# Designing a minibinder against a bacterial DUF2188 domain-containing protein

Target, a DUF2188 domain-containing protein: MVSDAVELFVLRNGDRWTVMSDGIVRGRFDYKIDAEEAAIRMAKGARAKGRPSGVMSPDGGSQMRQVWPN

Starting binder: DLSKYGLTKKDLEKRVDYWEKNGATSWIKKDKNGNVIFFLYIKKSKKDKKKVLVYLIFGKDGELYGKKIEVDANITKEELIEKIIKAVEKQ

Predicted starting complex, target first:
């Protein structure tokens, strides 16, 4: 079994924004931009350790788009 | 049961049909207050072209829970729908 990229998801939950990866909550933030910045930092950290990574964030509708790498 | 997350089999069929035609799909289902209750993301593995990655996130009782499933790239859409249904029922 080969593990693929670390995908970090930025998702709204109530009044907060949650960063999730590998089924685990990694952080909760008051603002989407803060969650995205944290997710990007985590993705960059994963790449420094040799794992491909990316960040998905909602585009305002019912879909996600890759916000990093851009 | 899919209704626990406000889902129908037809919802899943539609998103899986989209994946089959386009190679990827993402879909966020929210409750009336904007809370994520279900998230589905399907993509082909970049490192292993024989695999497809399915990411699921469930919202329940103010918390989010996630699961990642790896399936064979040869999987039919009917088989994929069934695996997603089983994953939802286990949650």
């Amino acid at each position: 079994m080969v593990s693929d990229a670390v995908e970090l998801f930025v998702l709204r939950n109530g009044d907060r924004w949650t960063v999730m990866s590998d089924g685990i909550v990694r952080g909760r933030f008051d603002y989407k931009i803060d969650a995205e910045e944290a997710a990007i930092r985590m993705a960059k950290g994963a790449r420094a350790k040799g794992r491909p990574s990316g960040v998905m964030s909602p585009d305002g509708g019912s879909q996600m788009r890759q916000v990093w790498p851009n | 049961d899919l209704s626990k997350y406000g889902l129908t089999k037809k919802d899943l069929e539609k998103r899986v049909d989209y994946w089959e035609k386009n190679g990827a799909t993402s879909w966020i289902k929210k409750d009336k207050n904007g809370n994520v209750i279900f998230f589905l993301y399907i993509k082909k593995s970049k490192k292993d072209k024989k695999k497809v990655l399915v990411y699921l996130i469930f919202g329940k009782d103010g918390e989010l829970y996630g699961k990642k499933i790896e399936v064979d790239a040869n999987i039919t859409k009917e088989e994929l729908i069934e695996k997603i249904i089983k994953a939802v029922e286990k949650q």

Nothing here has been tested at the bench: all structures and binding effects are computed predictions.

Step 1. We mutate the binder's tryptophan 27 to phenylalanine, on its first strand, where the ring only grazes target Ser62. Predicted binding is about the same, and we keep the starting design. The smaller ring also grazes Ser62, so the extra bulk seems to contribute little.

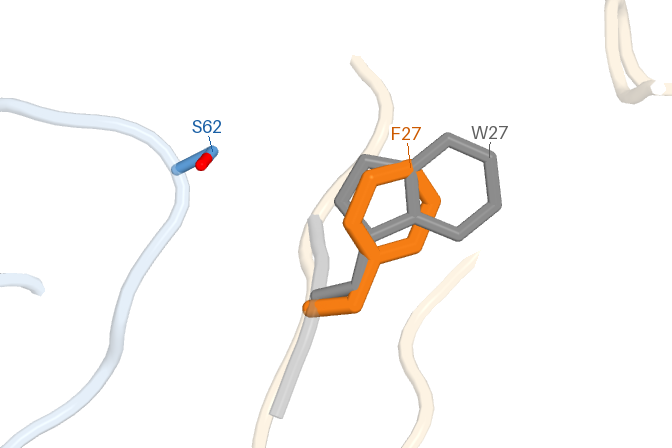
Tryptophan 27 to phenylalanine near target Ser62, with the old side chain gray, the new one orange and target residues blue. The close-ups each come from a single predicted structure, whose polar contacts are dashed; a bond that most other predictions lack is treated as absent in the text.

Step 2. We change binder serine 45 to glutamine in a loop, and leucine 53 to valine on the third strand. Both touch target Asp4, the serine through a hydrogen bond. The calculation is indifferent, so neither mutation stays. Gln45 only brushes Asp4 and Val53 has no lasting contact, suggesting that these interactions matter little.

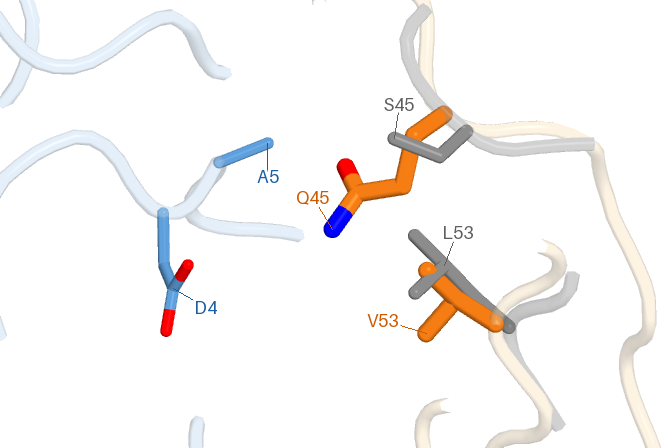
Serine 45 to glutamine and leucine 53 to valine, with target Asp4 and Ala5.

Step 3. We mutate phenylalanine 39 to isoleucine and tyrosine 55 to arginine, on the binder's second and third strands. Both rings rest against target Phe9; Phe39 also meets target Met64, and Tyr55 target Glu7. This design is predicted to bind worse, and we discard it. Its placement is too uncertain to read contacts from, though removing both rings may disrupt the packing around Phe9.

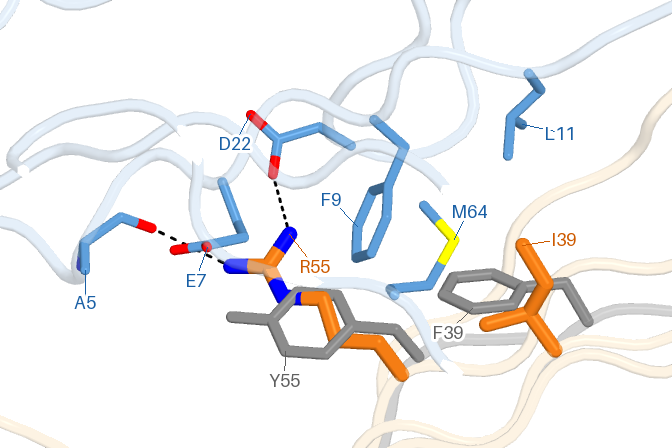
Phenylalanine 39 to isoleucine and tyrosine 55 to arginine, with target Glu7, Phe9 and Met64.

Step 4. On the binder's fourth strand, we change glutamate 63 to phenylalanine. The glutamate forms a salt bridge with target Arg28. Predicted stability hardly moves, and we keep glutamate. The ring merely skims target Asn13, so the lost bridge looks dispensable.

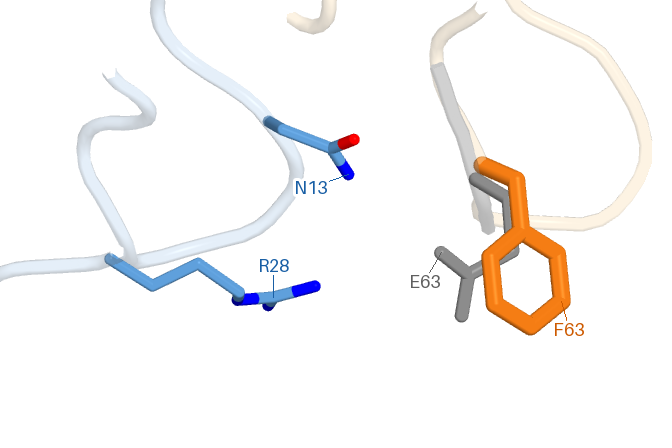
Glutamate 63 to phenylalanine, with target Asn13 and Arg28.

Step 5. We mutate binder isoleucine 28 to leucine and lysine 46 to glutamate. Ile28, on the first strand, touches target Pro58, Ser62 and Met64, while Lys46, in a loop, grazes target Asp4. The pair is predicted to stabilize the complex, giving a new best design so far. Leu28 keeps the Met64 contact and a backbone hydrogen bond to Ser62. Glu46 lies against target Pro52 and forms a salt bridge with target Arg47. That charge pairing may help, but we cannot separate the two mutations.

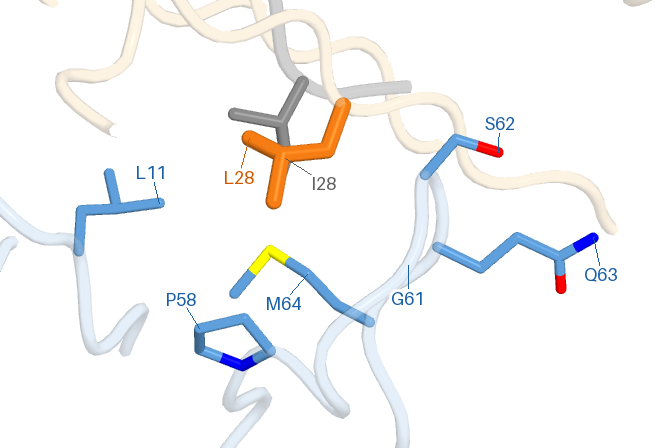
Isoleucine 28 to leucine, with target Pro58, Ser62 and Met64.

Step 6. We change lysine 43 to glutamine, on the binder's second strand, and glutamate 46 to phenylalanine. These form salt bridges with target Glu7 and Arg47, respectively. The calculation disfavors the pair, so both charges stay. Gln43 still touches Glu7, and Phe46 meets target Ala5 and Pro52, but neutral contacts apparently cannot replace the two bridges.

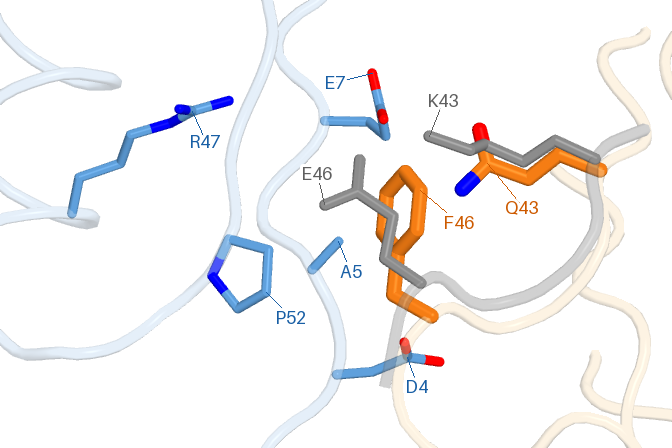
Lysine 43 to glutamine and glutamate 46 to phenylalanine, with target Glu7, Arg47 and Pro52.

Step 7. We mutate binder asparagine 35 to aspartate and tyrosine 55 to arginine. Asn35, in a loop, hydrogen-bonds to the backbone of target Gly14, and Tyr55 covers target Glu7 and Phe9. The result is predicted to bind worse and is dropped. Asp35 gains a salt bridge to target Arg12, and Arg55 one to target Asp22, yet binder Glu46 loses its bridge to target Arg47. That loss, or the missing tyrosine ring, may outweigh the gains.

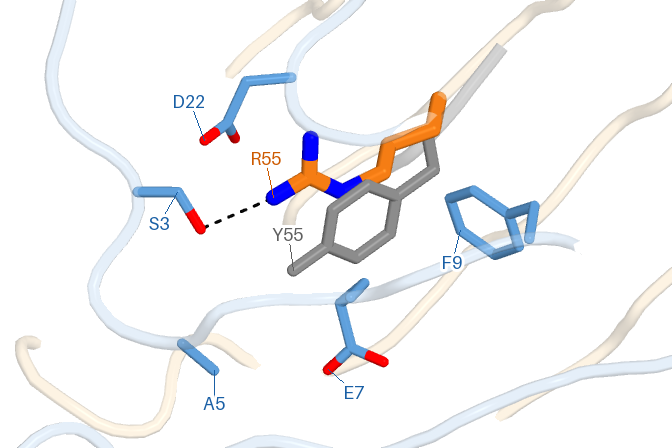
Tyrosine 55 to arginine, with target Glu7, Phe9 and Asp22.

Step 8. We change binder aspartate 1 to serine and phenylalanine 39 to leucine. Asp1 makes no persistent contact, while Phe39 sits against target Phe9 and Met64. The calculation strongly favors this design, which becomes the best design so far. Ser1 stays free, Leu39 keeps both partners, and binder Ser26 and Leu28 regain target Met64 and Pro58, respectively. Perhaps leucine lets the surfaces settle together, though neither mutation is tried alone.

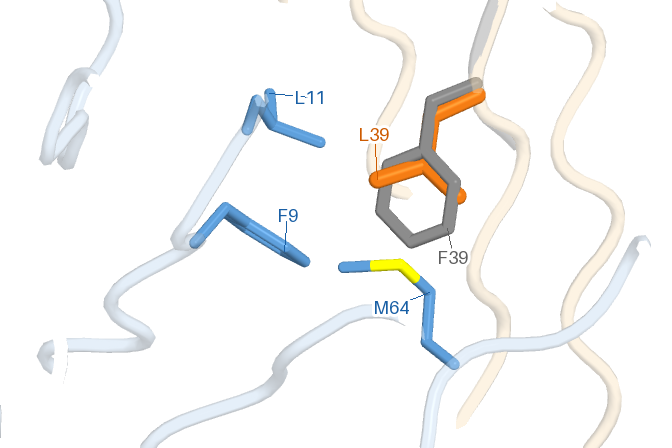
Phenylalanine 39 to leucine, with target Phe9, Leu11 and Met64.

Step 9. We mutate binder glutamate 46 to isoleucine, lysine 47 to glutamate and tyrosine 55 to asparagine. The two loop residues form salt bridges with target Arg47 and Asp4, respectively, and Tyr55 contacts target Glu7 and Phe9. This is predicted to destabilize the complex greatly, and we keep none of it. Both bridges vanish, and Asn55 retains only Phe9. Placing an acid near Asp4 while removing a ring probably compounds the cost.

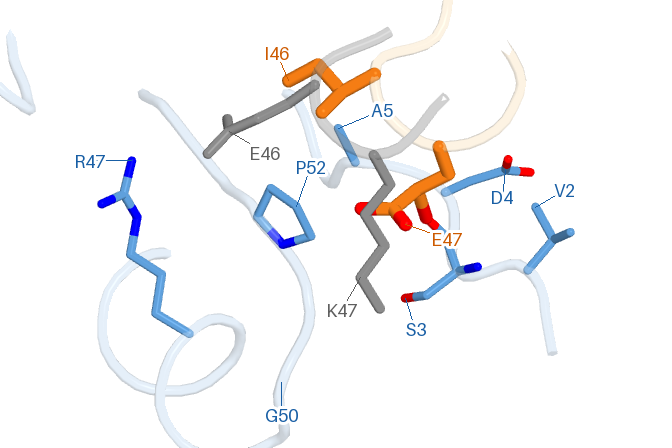
Glutamate 46 to isoleucine and lysine 47 to glutamate, with target Asp4, Arg47 and Pro52.

Step 10. We change binder asparagine 35 to arginine and leucine 64 to isoleucine. Asn35 touches target Gly14, while Leu64, on the fourth strand, meets target Leu11, Asn13, Thr18 and Met20. Predicted binding stays level, and we leave both out. Arg35 pairs with target Asp15 but approaches the like charge of target Arg12, and Ile64 keeps only Asn13 and Met20. Gains and losses may cancel.

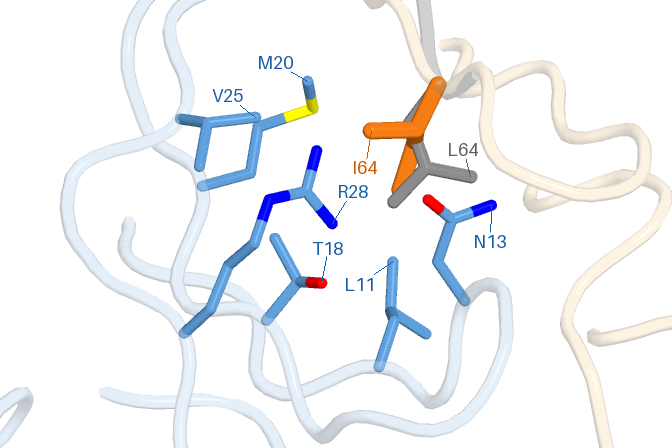
Leucine 64 to isoleucine, with target Leu11, Asn13, Thr18 and Met20.

Step 11. We mutate binder serine 45 to aspartate, at a loop position that now just brushes target Ser3. This is predicted to bind better and becomes the best design so far. Asp45 hydrogen-bonds to Ser3, while binder Lys51 and Glu70 pick up target Met1 and Val2. The short carboxylate, a good hydrogen-bond acceptor, likely helps anchor the target's N-terminal tail.

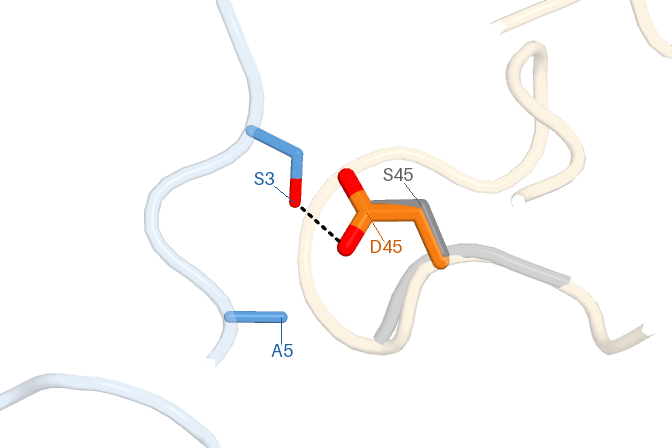
Serine 45 to aspartate, with target Ser3 and Ala5.

Step 12. We change tyrosine 18 to glutamate, in the binder's first helix, and glutamate 63 to lysine. Tyr18 has no regular partner, and Glu63 only skims target Asn13. The calculation shows no clear preference, so neither stays. Glu18 grazes target Gln63 and Lys63 makes no lasting contact; both positions seem peripheral.

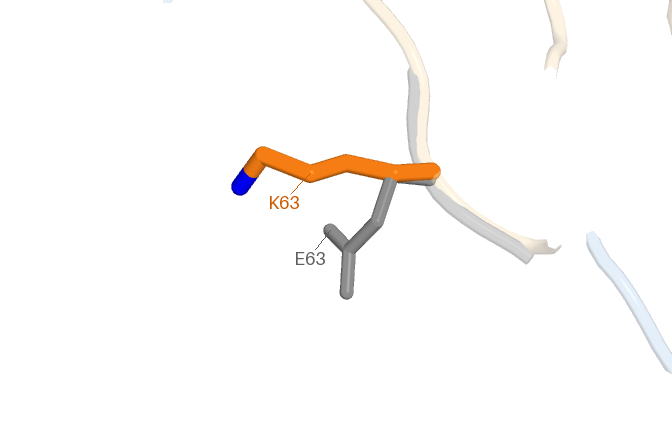
Glutamate 63 to lysine, with no target residue close enough to be drawn.

Step 13. We mutate binder arginine 15 to leucine, tryptophan 19 to tyrosine and tryptophan 27 to phenylalanine. In the first helix, Arg15 hydrogen-bonds to target Ser62 and Trp19 makes no persistent contact; Trp27 grazes Ser62. Together these are predicted to stabilize the complex, and we have a new best design so far. Leu15 and Tyr19 do not engage the target, Phe27 settles against Ser62, and binder Asn35 gains target Arg12, Asn13 and Asp15. Phe27 alone made little difference earlier, so the benefit may involve repacking within the binder.

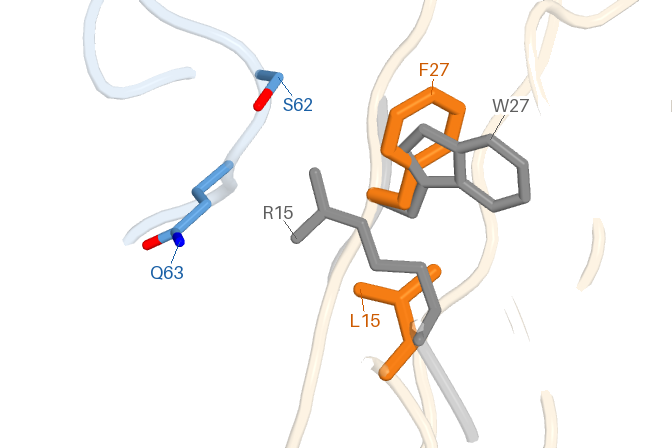
Arginine 15 to leucine and tryptophan 27 to phenylalanine, with target Ser62 and Gln63.

Step 14. We change binder leucine 28 to tyrosine and leucine 39 to methionine. Leu28 touches target Pro58 and Ser62, and Leu39 target Phe9, Leu11 and Met64. Predicted stability is essentially unchanged, and the leucines remain. Tyr28 reaches Leu11 and Met64 while Met39 gives up Leu11, so the same greasy patch seems to be covered another way.

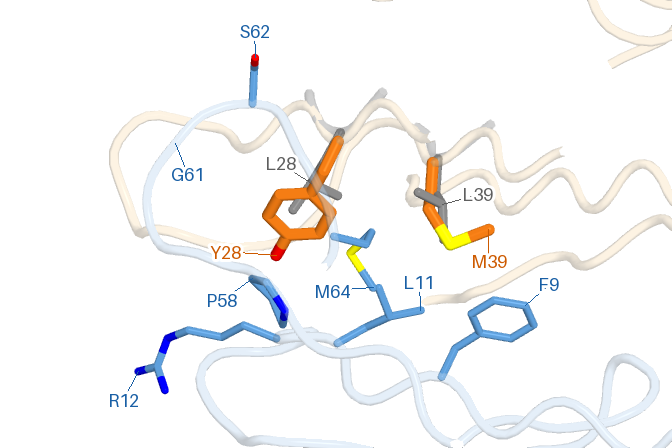
Leucine 28 to tyrosine and leucine 39 to methionine, with target Phe9, Leu11, Pro58 and Met64.

Step 15. We mutate binder asparagine 35 to serine, where the asparagine contacts the target from Arg12 through Asp15. The design is predicted to bind about equally well, and we keep asparagine. Ser35 holds only the hydrogen bond to the target's Gly14 backbone, suggesting that the other contacts add little.

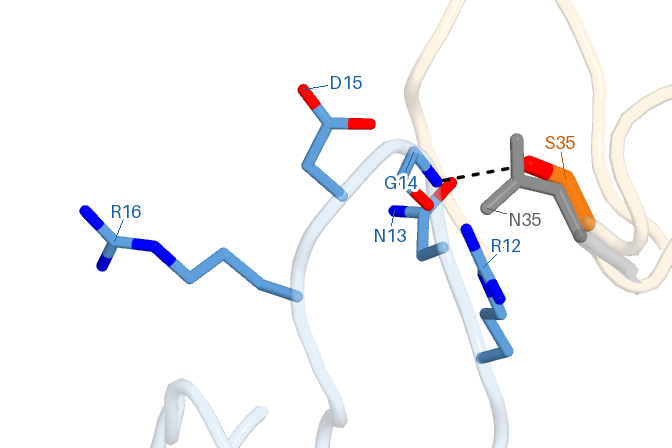
Asparagine 35 to serine, with target Arg12, Asn13, Gly14 and Asp15.

Step 16. We change binder lysine 43 to valine, leucine 53 to phenylalanine and tyrosine 65 to leucine. Lys43 pairs with target Glu7, Leu53 touches target Ser3, and Tyr65, on the fourth strand, brushes target Met20. The combination is disfavored by the calculation and set aside. Phe53 keeps Ser3, but Val43 and Leu65 lose touch, and binder Asp45 and Lys51 lose their hydrogen bonds to the target's tail. As in step 6, the missing Glu7 bridge is a plausible contributor.

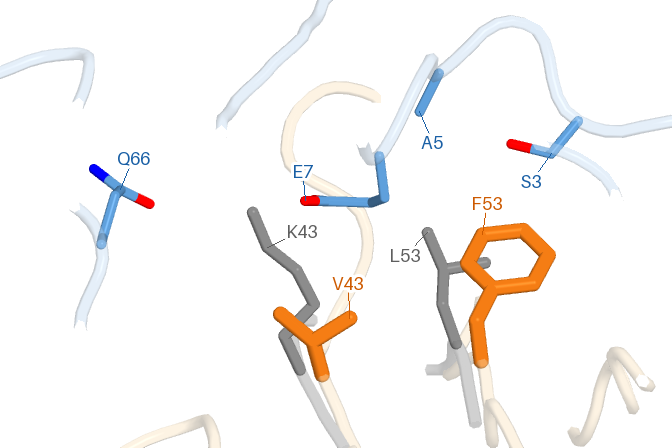
Lysine 43 to valine and leucine 53 to phenylalanine, with target Ser3, Ala5 and Glu7.

The best design overall comes from step 13 and also carries the mutations of steps 5, 8 and 11. It is predicted to bind far better than the start, with a confidently modelled interface.

Final binder: SLSKYGLTKKDLEKLVDYYEKNGATSFLKKDKNGNVIFLLYIKKDEKDKKKVLVYLIFGKDGELYGKKIEVDANITKEELIEKIIKAVEKQ

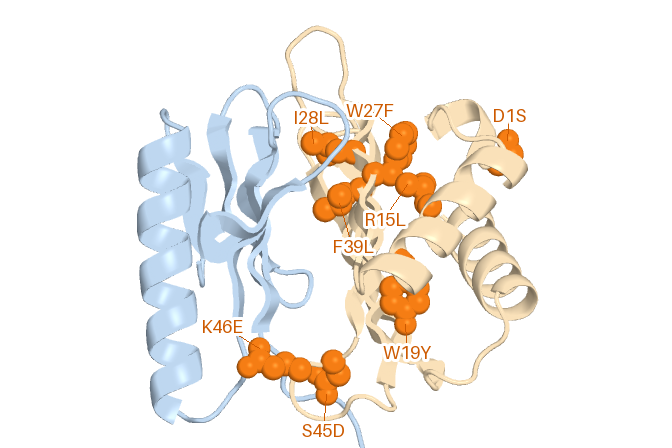
The final complex, with the target pale blue, the binder pale orange and side chains that differ from the start as orange spheres.

So what does this target want? The predictions favor hydrophobic cover for its Phe9, Leu11, Met20 and Met56, supplied by binder Leu39, Tyr41, Tyr55, Ile57 and Leu64. Alongside, the backbones of binder Leu28 and Val36 hydrogen-bond to target Ser62 and Arg12. Around that core, the predictions favor matched charges: binder Lys43 facing target Glu7, Glu46 facing target Arg47, and Lys47 facing target Asp4. They also favor aspartate at binder position 45, beside target Ser3. Binder positions 35 and 63 appear tolerant.

The calculations argue against removing those salt bridges or trading binder Tyr55 for a charged or small polar residue, although these changes always come with other mutations. A new salt bridge alone does not guarantee better predicted binding.